User: The target is a PAAR domain-containing protein from Enterobacterales.

Target sequence: MARRLARLGDKTIYGYVASATSSIIDGKKLALNGDRAWCNKCKGMFGIVGTARGWSEDSLFVGNGDRVACKCANNQVIATSDLFDE

Starting binder sequence: SPSKEEVEKFERKMEVFINSFEQLIKEYREKFEKAKGSPEEVERLKKKFRKELKGFLSFIRFVAKSFQEELAKKFLELVKILEKEAEEFLKSV

Advisor: Every structure and effect on binding here is a computed prediction, plausible but not measured.

User: I'm curious whether the binder mutation F59→W leaves the target bound more firmly than the starting design does.

Advisor: No, less firmly, by prediction. F59, on the binder's second helix, rests against target I24, G54, F61 and F84. With tryptophan, no reliable binding pose emerges, so the larger ring may not fit this mostly hydrophobic patch. The starting design remains the running best.

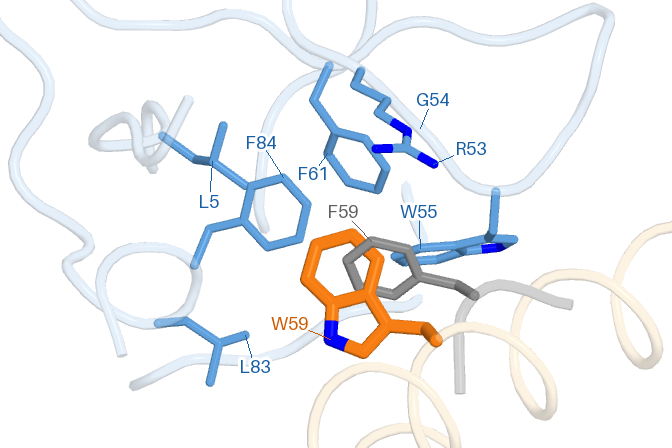
F59→W near target G54, F61 and F84, with the old side chain gray, the new one orange and target residues blue. Here and below, any dashes link polar atoms that lie close in one sampled model; only those that persist from model to model count as bonds in the text.

User: Does K13→E/V16→T/F59→T compromise binding relative to the running best?

Advisor: Yes, predicted binding suffers badly. On the first helix, binder K13 hydrogen-bonds to the backbone of target L83, and binder V16 touches the same residue. The variant cannot be placed with confidence. Reversing a charge while making two hydrophobic positions more polar could hurt in several ways.

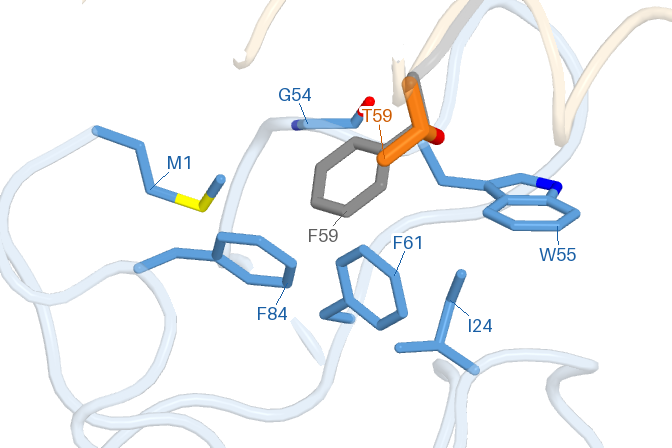
F59→T, with the variant laid onto the earlier pose, near target I24, F61 and F84.

User: Will the target be bound less tightly after K9→N/E52→T/F59→R?

Advisor: Yes, less tightly in the model. Binder positions 9 and 52 make little or no contact before or after. R59 lies against target W55 and F84, giving up the phenylalanine's other partners. The pose shifts, and binder F17 loses target I24 while gaining L83. A charged side chain probably suits this patch poorly.

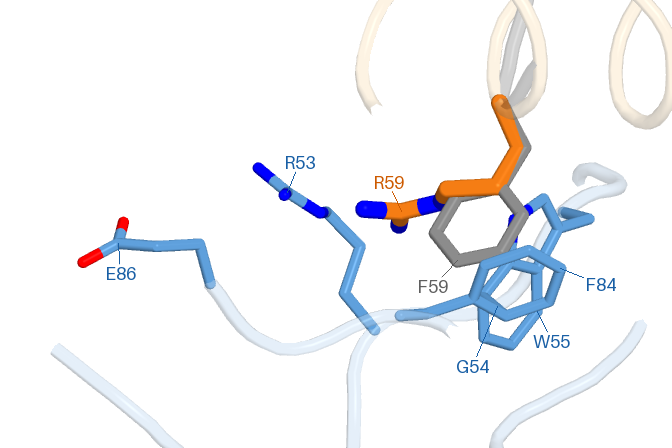
F59→R, with the old binder laid onto the new pose, near target W55 and F84.

User: Does R12→K/E52→Y hold the target more firmly than the running best?

Advisor: No, the predicted hold is weaker. Binder R12 forms salt bridges with target D26 and D82, whereas K12 keeps only the contact with target L83. Binder Y52 settles against target W55, which the glutamate only grazes. Either mutation could be responsible.

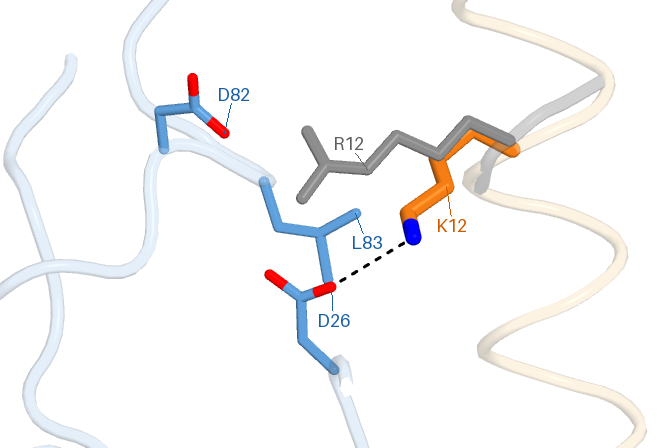
R12→K near target D26, D82 and L83.

User: Is binding compromised by K13→W/L24→S/E27→D?

Advisor: Yes, it is predicted to weaken, and the pose becomes uncertain. In the running best, binder K13 lies along target L83 and F84, and binder E27 pairs with target K29. A bulky ring and a shorter acid might disturb these contacts, while serine at binder position 24 might weaken the helix.

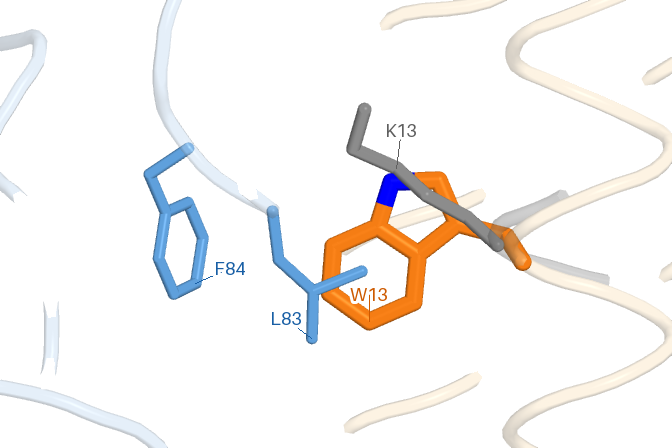
K13→W near target L83 and F84.

User: Will R12→L/F62→L/V63→Y loosen the grip on the target?

Advisor: Yes, the modelled grip is far looser, with no dependable pose. Beforehand, binder F62 touches target M1 and G54, and binder V63 meets target F84. Tyrosine may crowd a spot that suits valine, but the other mutations cloud that inference.

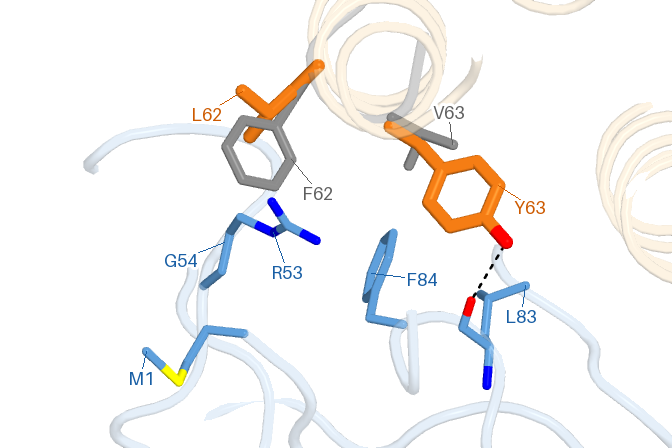
F62→L/V63→Y near target M1, G54 and F84.

User: I'd like to know whether R12→G/K51→R gives firmer binding.

Advisor: No, binding is expected to be less firm. Binder K51 has no lasting target contact, while glycine removes the side chain that reaches target D26, D82 and L83. Glycine also tends to destabilize helices, though there is no trustworthy pose to show the cause.

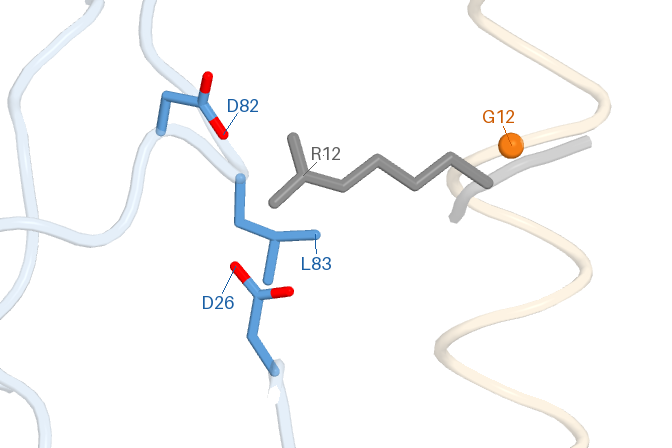
R12→G near target D26, D82 and L83.

User: Does S20→F compromise binding?

Advisor: Yes, according to the prediction. Binder S20 hydrogen-bonds to the backbone of target S23 and I25. Phenylalanine instead presses on target S23, I24 and W55, and the pose moves. Binder F17 loses target I24, binder Q23 loses target I25, and the salt bridge to target K29 breaks. The small hydroxyl appears to keep the first helix aligned.

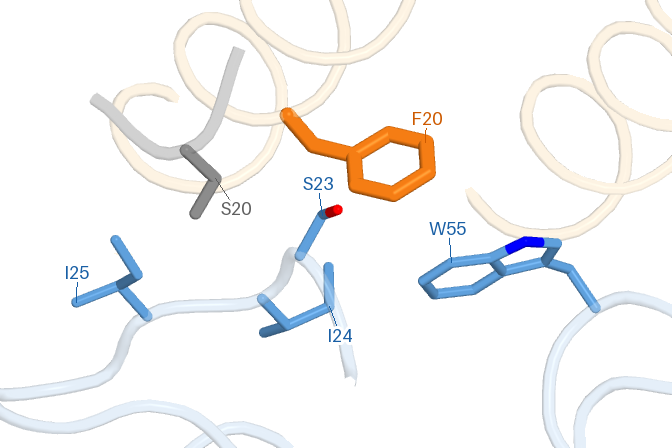
S20→F near target S23, I24, I25 and W55.

User: Will the target be held less tightly after K9→F/K13→M/V63→E?

Advisor: Yes, far less tightly by prediction, and no clear pose results. Methionine lacks the lysine's amine for bonding to the backbone of target L83, and glutamate puts a charge where valine meets target F84. Both are plausible causes, but neither is isolated.

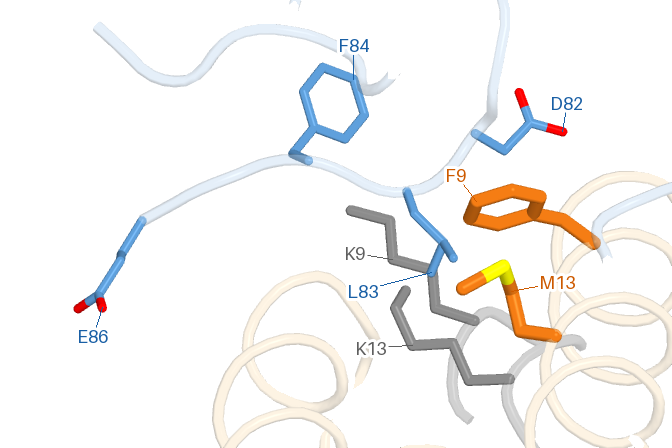
K9→F/K13→M near target D82, L83, F84 and E86.

User: I wonder whether V16→H/F17→V/Q23→W leaves the target more firmly bound.

Advisor: No, the computed binding is much weaker. These first-helix residues cover hydrophobic side chains: V16 meets target L83, F17 meets target I24 and F84, and Q23 meets target I25. Reshaping them together probably spoils the fit, although the new pose is too uncertain to tell.

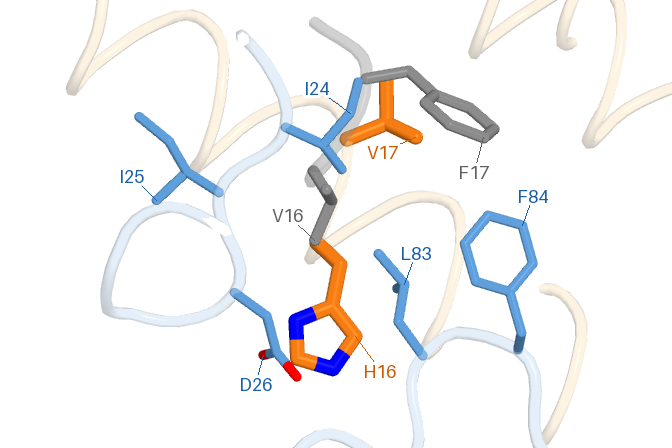
V16→H/F17→V near target I24, L83 and F84.

User: Does K9→R/S20→T/E52→G impair binding relative to the running best?

Advisor: Yes, severely in the model, which finds no convincing pose. Threonine keeps the hydroxyl of binder S20, but its extra methyl may not fit so near the target backbone. Glycine could also loosen the second helix.

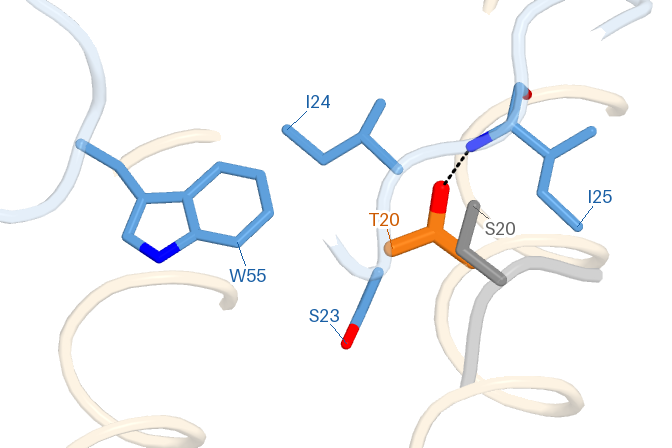
S20→T near target S23, I24 and I25.

User: Will binding be less tight with K9→Y/S20→F/F62→V?

Advisor: Yes, it is predicted to be far less tight, and the pose is unresolved. S20→F, already unfavorable alone, again removes the hydroxyl that bonds to the target backbone. The other mutations may add to the loss. The starting design is still the running best.

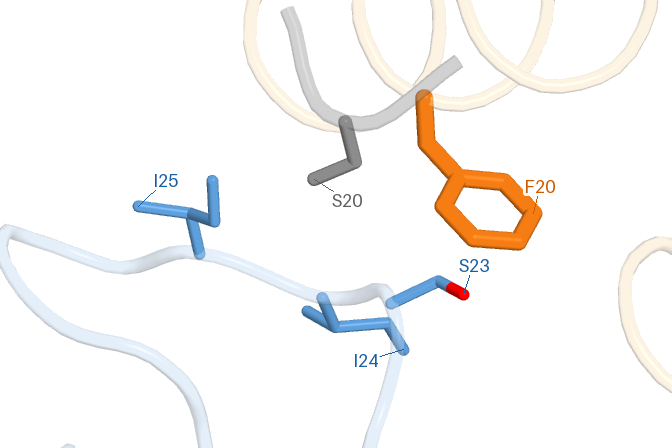
S20→F near target S23, I24 and I25.

User: I'm curious whether S58→N leaves the target bound more firmly.

Advisor: Yes, more firmly, by prediction. S58, on the binder's second helix, makes no consistent target contact, but asparagine hydrogen-bonds to the backbone of target W55. Binder F59 also gains contact with target L5. The longer amide seems to span a gap that serine cannot, and this becomes the running best.

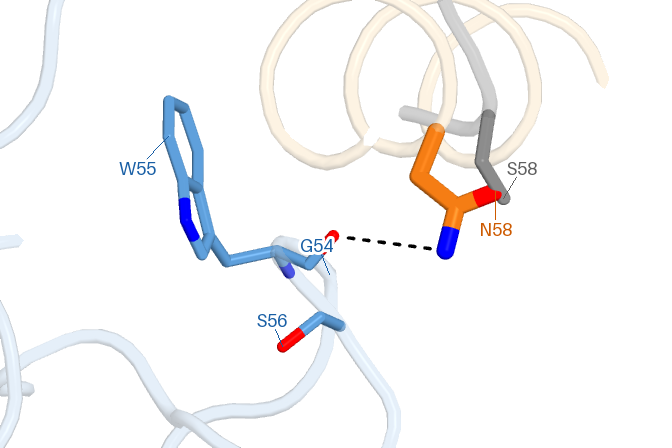
S58→N near target G54, W55 and S56.

User: Does L24→M/K54→R/F62→N compromise binding relative to that design?

Advisor: No, it is a predicted improvement, and all three are carried forward. Binder M24 rests on target S23, which leucine only brushes, while binder R54 has no stable contact. F62, now against target R53, G54 and F84, becomes an asparagine that keeps target F84 and hydrogen-bonds to the G54 backbone. Either the packing or the bond could explain the gain.

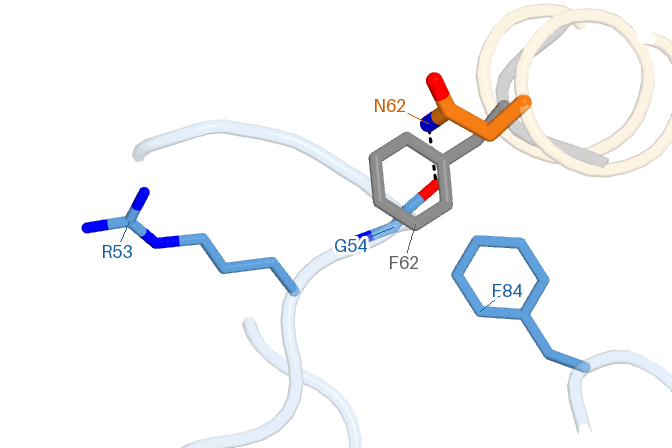
F62→N near target R53, G54 and F84.

User: Will the target be bound less tightly after R12→L/Y28→W/G37→N?

Advisor: No, more tightly in the model, making this the running best. Binder L12 sits against target L83, giving up the salt bridges but also removing a positive charge near target R7. Binder K13, V16 and F17 gain contact with target F84, while N62 loses it and F59 loses target L5 and L83.

Binder W28 and N37 stay off the target but might contribute through the fold. The salt bridges appear dispensable, and the earlier loss involving R12→L may reflect its companion mutations.

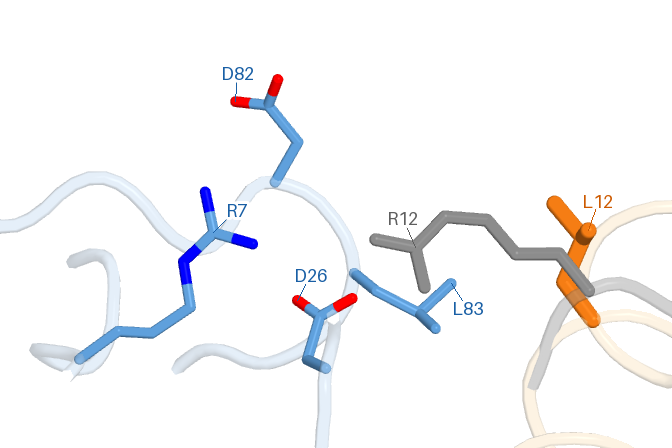
R12→L near target R7, D26, D82 and L83.

User: Does Q68→E make the hold any firmer?

Advisor: No, it is predicted to be about as firm. Neither residue at this binder loop position engages the target, and the mutation is not kept.

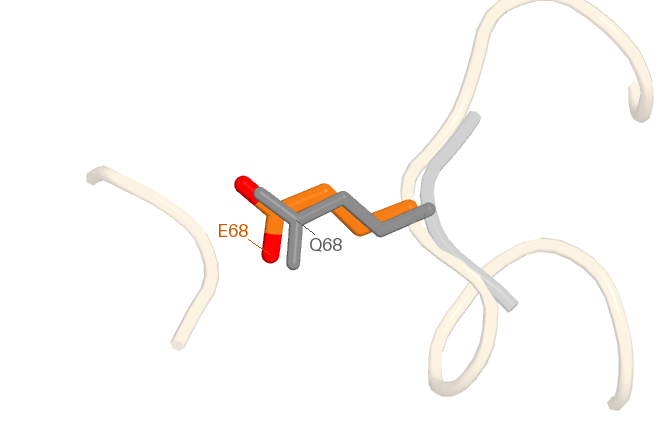
Q68→E, with no target residue close enough to draw.

User: Does E40→K/V42→I compromise binding?

Advisor: No, predicted binding roughly matches the running best, which stays unchanged. Both positions lie on the binder's second helix, out of contact with the target before and after.

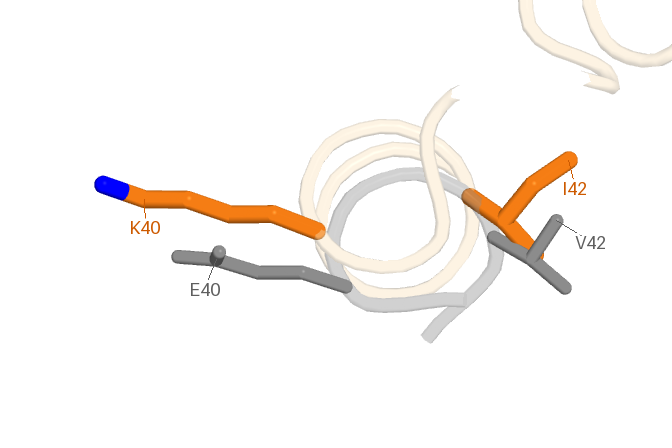
E40→K/V42→I, with no target residue near enough to show.

User: Will the target be bound less tightly after I18→E/N62→F?

Advisor: No, more tightly by prediction, and both are kept. Binder position 18 stays off the target. The restored F62 trades the asparagine's hydrogen bond for packing against target R53 and G54. Binder F59 regains target L5 and forms a backbone-to-backbone hydrogen bond with target G54. Both directions of the swap at position 62 occur in improving steps, always with other mutations, so neither residue is shown to be superior.

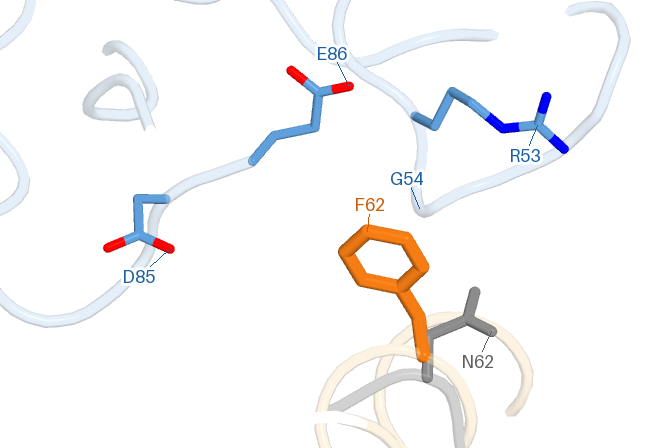
N62→F near target R53, G54, D85 and E86.

User: Which design is best overall, and what does this target want from a binder?

Advisor: The best comes from that last step: SPSKEEVEKFELKMEVFENSFEQMIKEWREKFEKAKNSPEEVERLKKKFRKELRGFLNFIRFVAKSFQEELAKKFLELVKILEKEAEEFLKSV

It carries R12→L/I18→E/L24→M/Y28→W/G37→N/K54→R/S58→N and is predicted to bind far better than the start, with a confidently modelled interface.

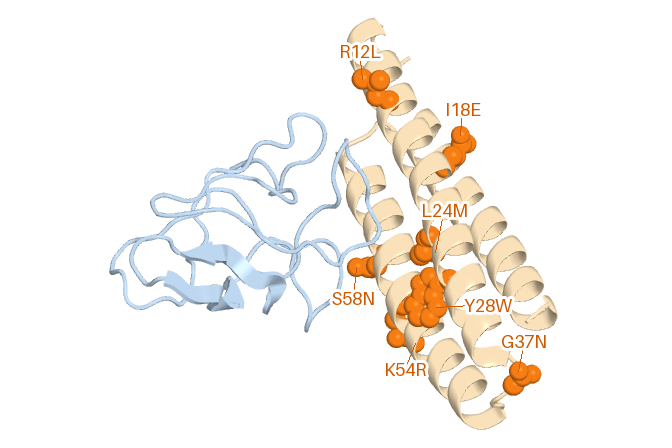
The final complex, with the target pale blue, the binder pale orange and side chains that differ from the start as orange spheres.

The predictions favor close hydrophobic cover over the target's loops. Binder F59 is central, meeting target L5, I24, L30, G54, F61 and F84, with binder F17 and F56 also covering target I24. Binder L12, K13, V16 and V63 supply aliphatic surface around target L83 and F84.

They also favor small polar side chains that reach the target backbone: binder S20 for target I25, and binder N58 for target G54 and W55. Around these, binder Q23 meets target I25, M24 and E52 meet target S23, and E27 pairs with target K29. Binder position 62 accepts phenylalanine or asparagine.

The clearest things to avoid are enlarging binder F59 to tryptophan and putting a bulky ring at S20. Combined mutations suggest, less certainly, avoiding polar or charged replacements for F59, bulk or charge at V63, and changes to K13, V16 or F17.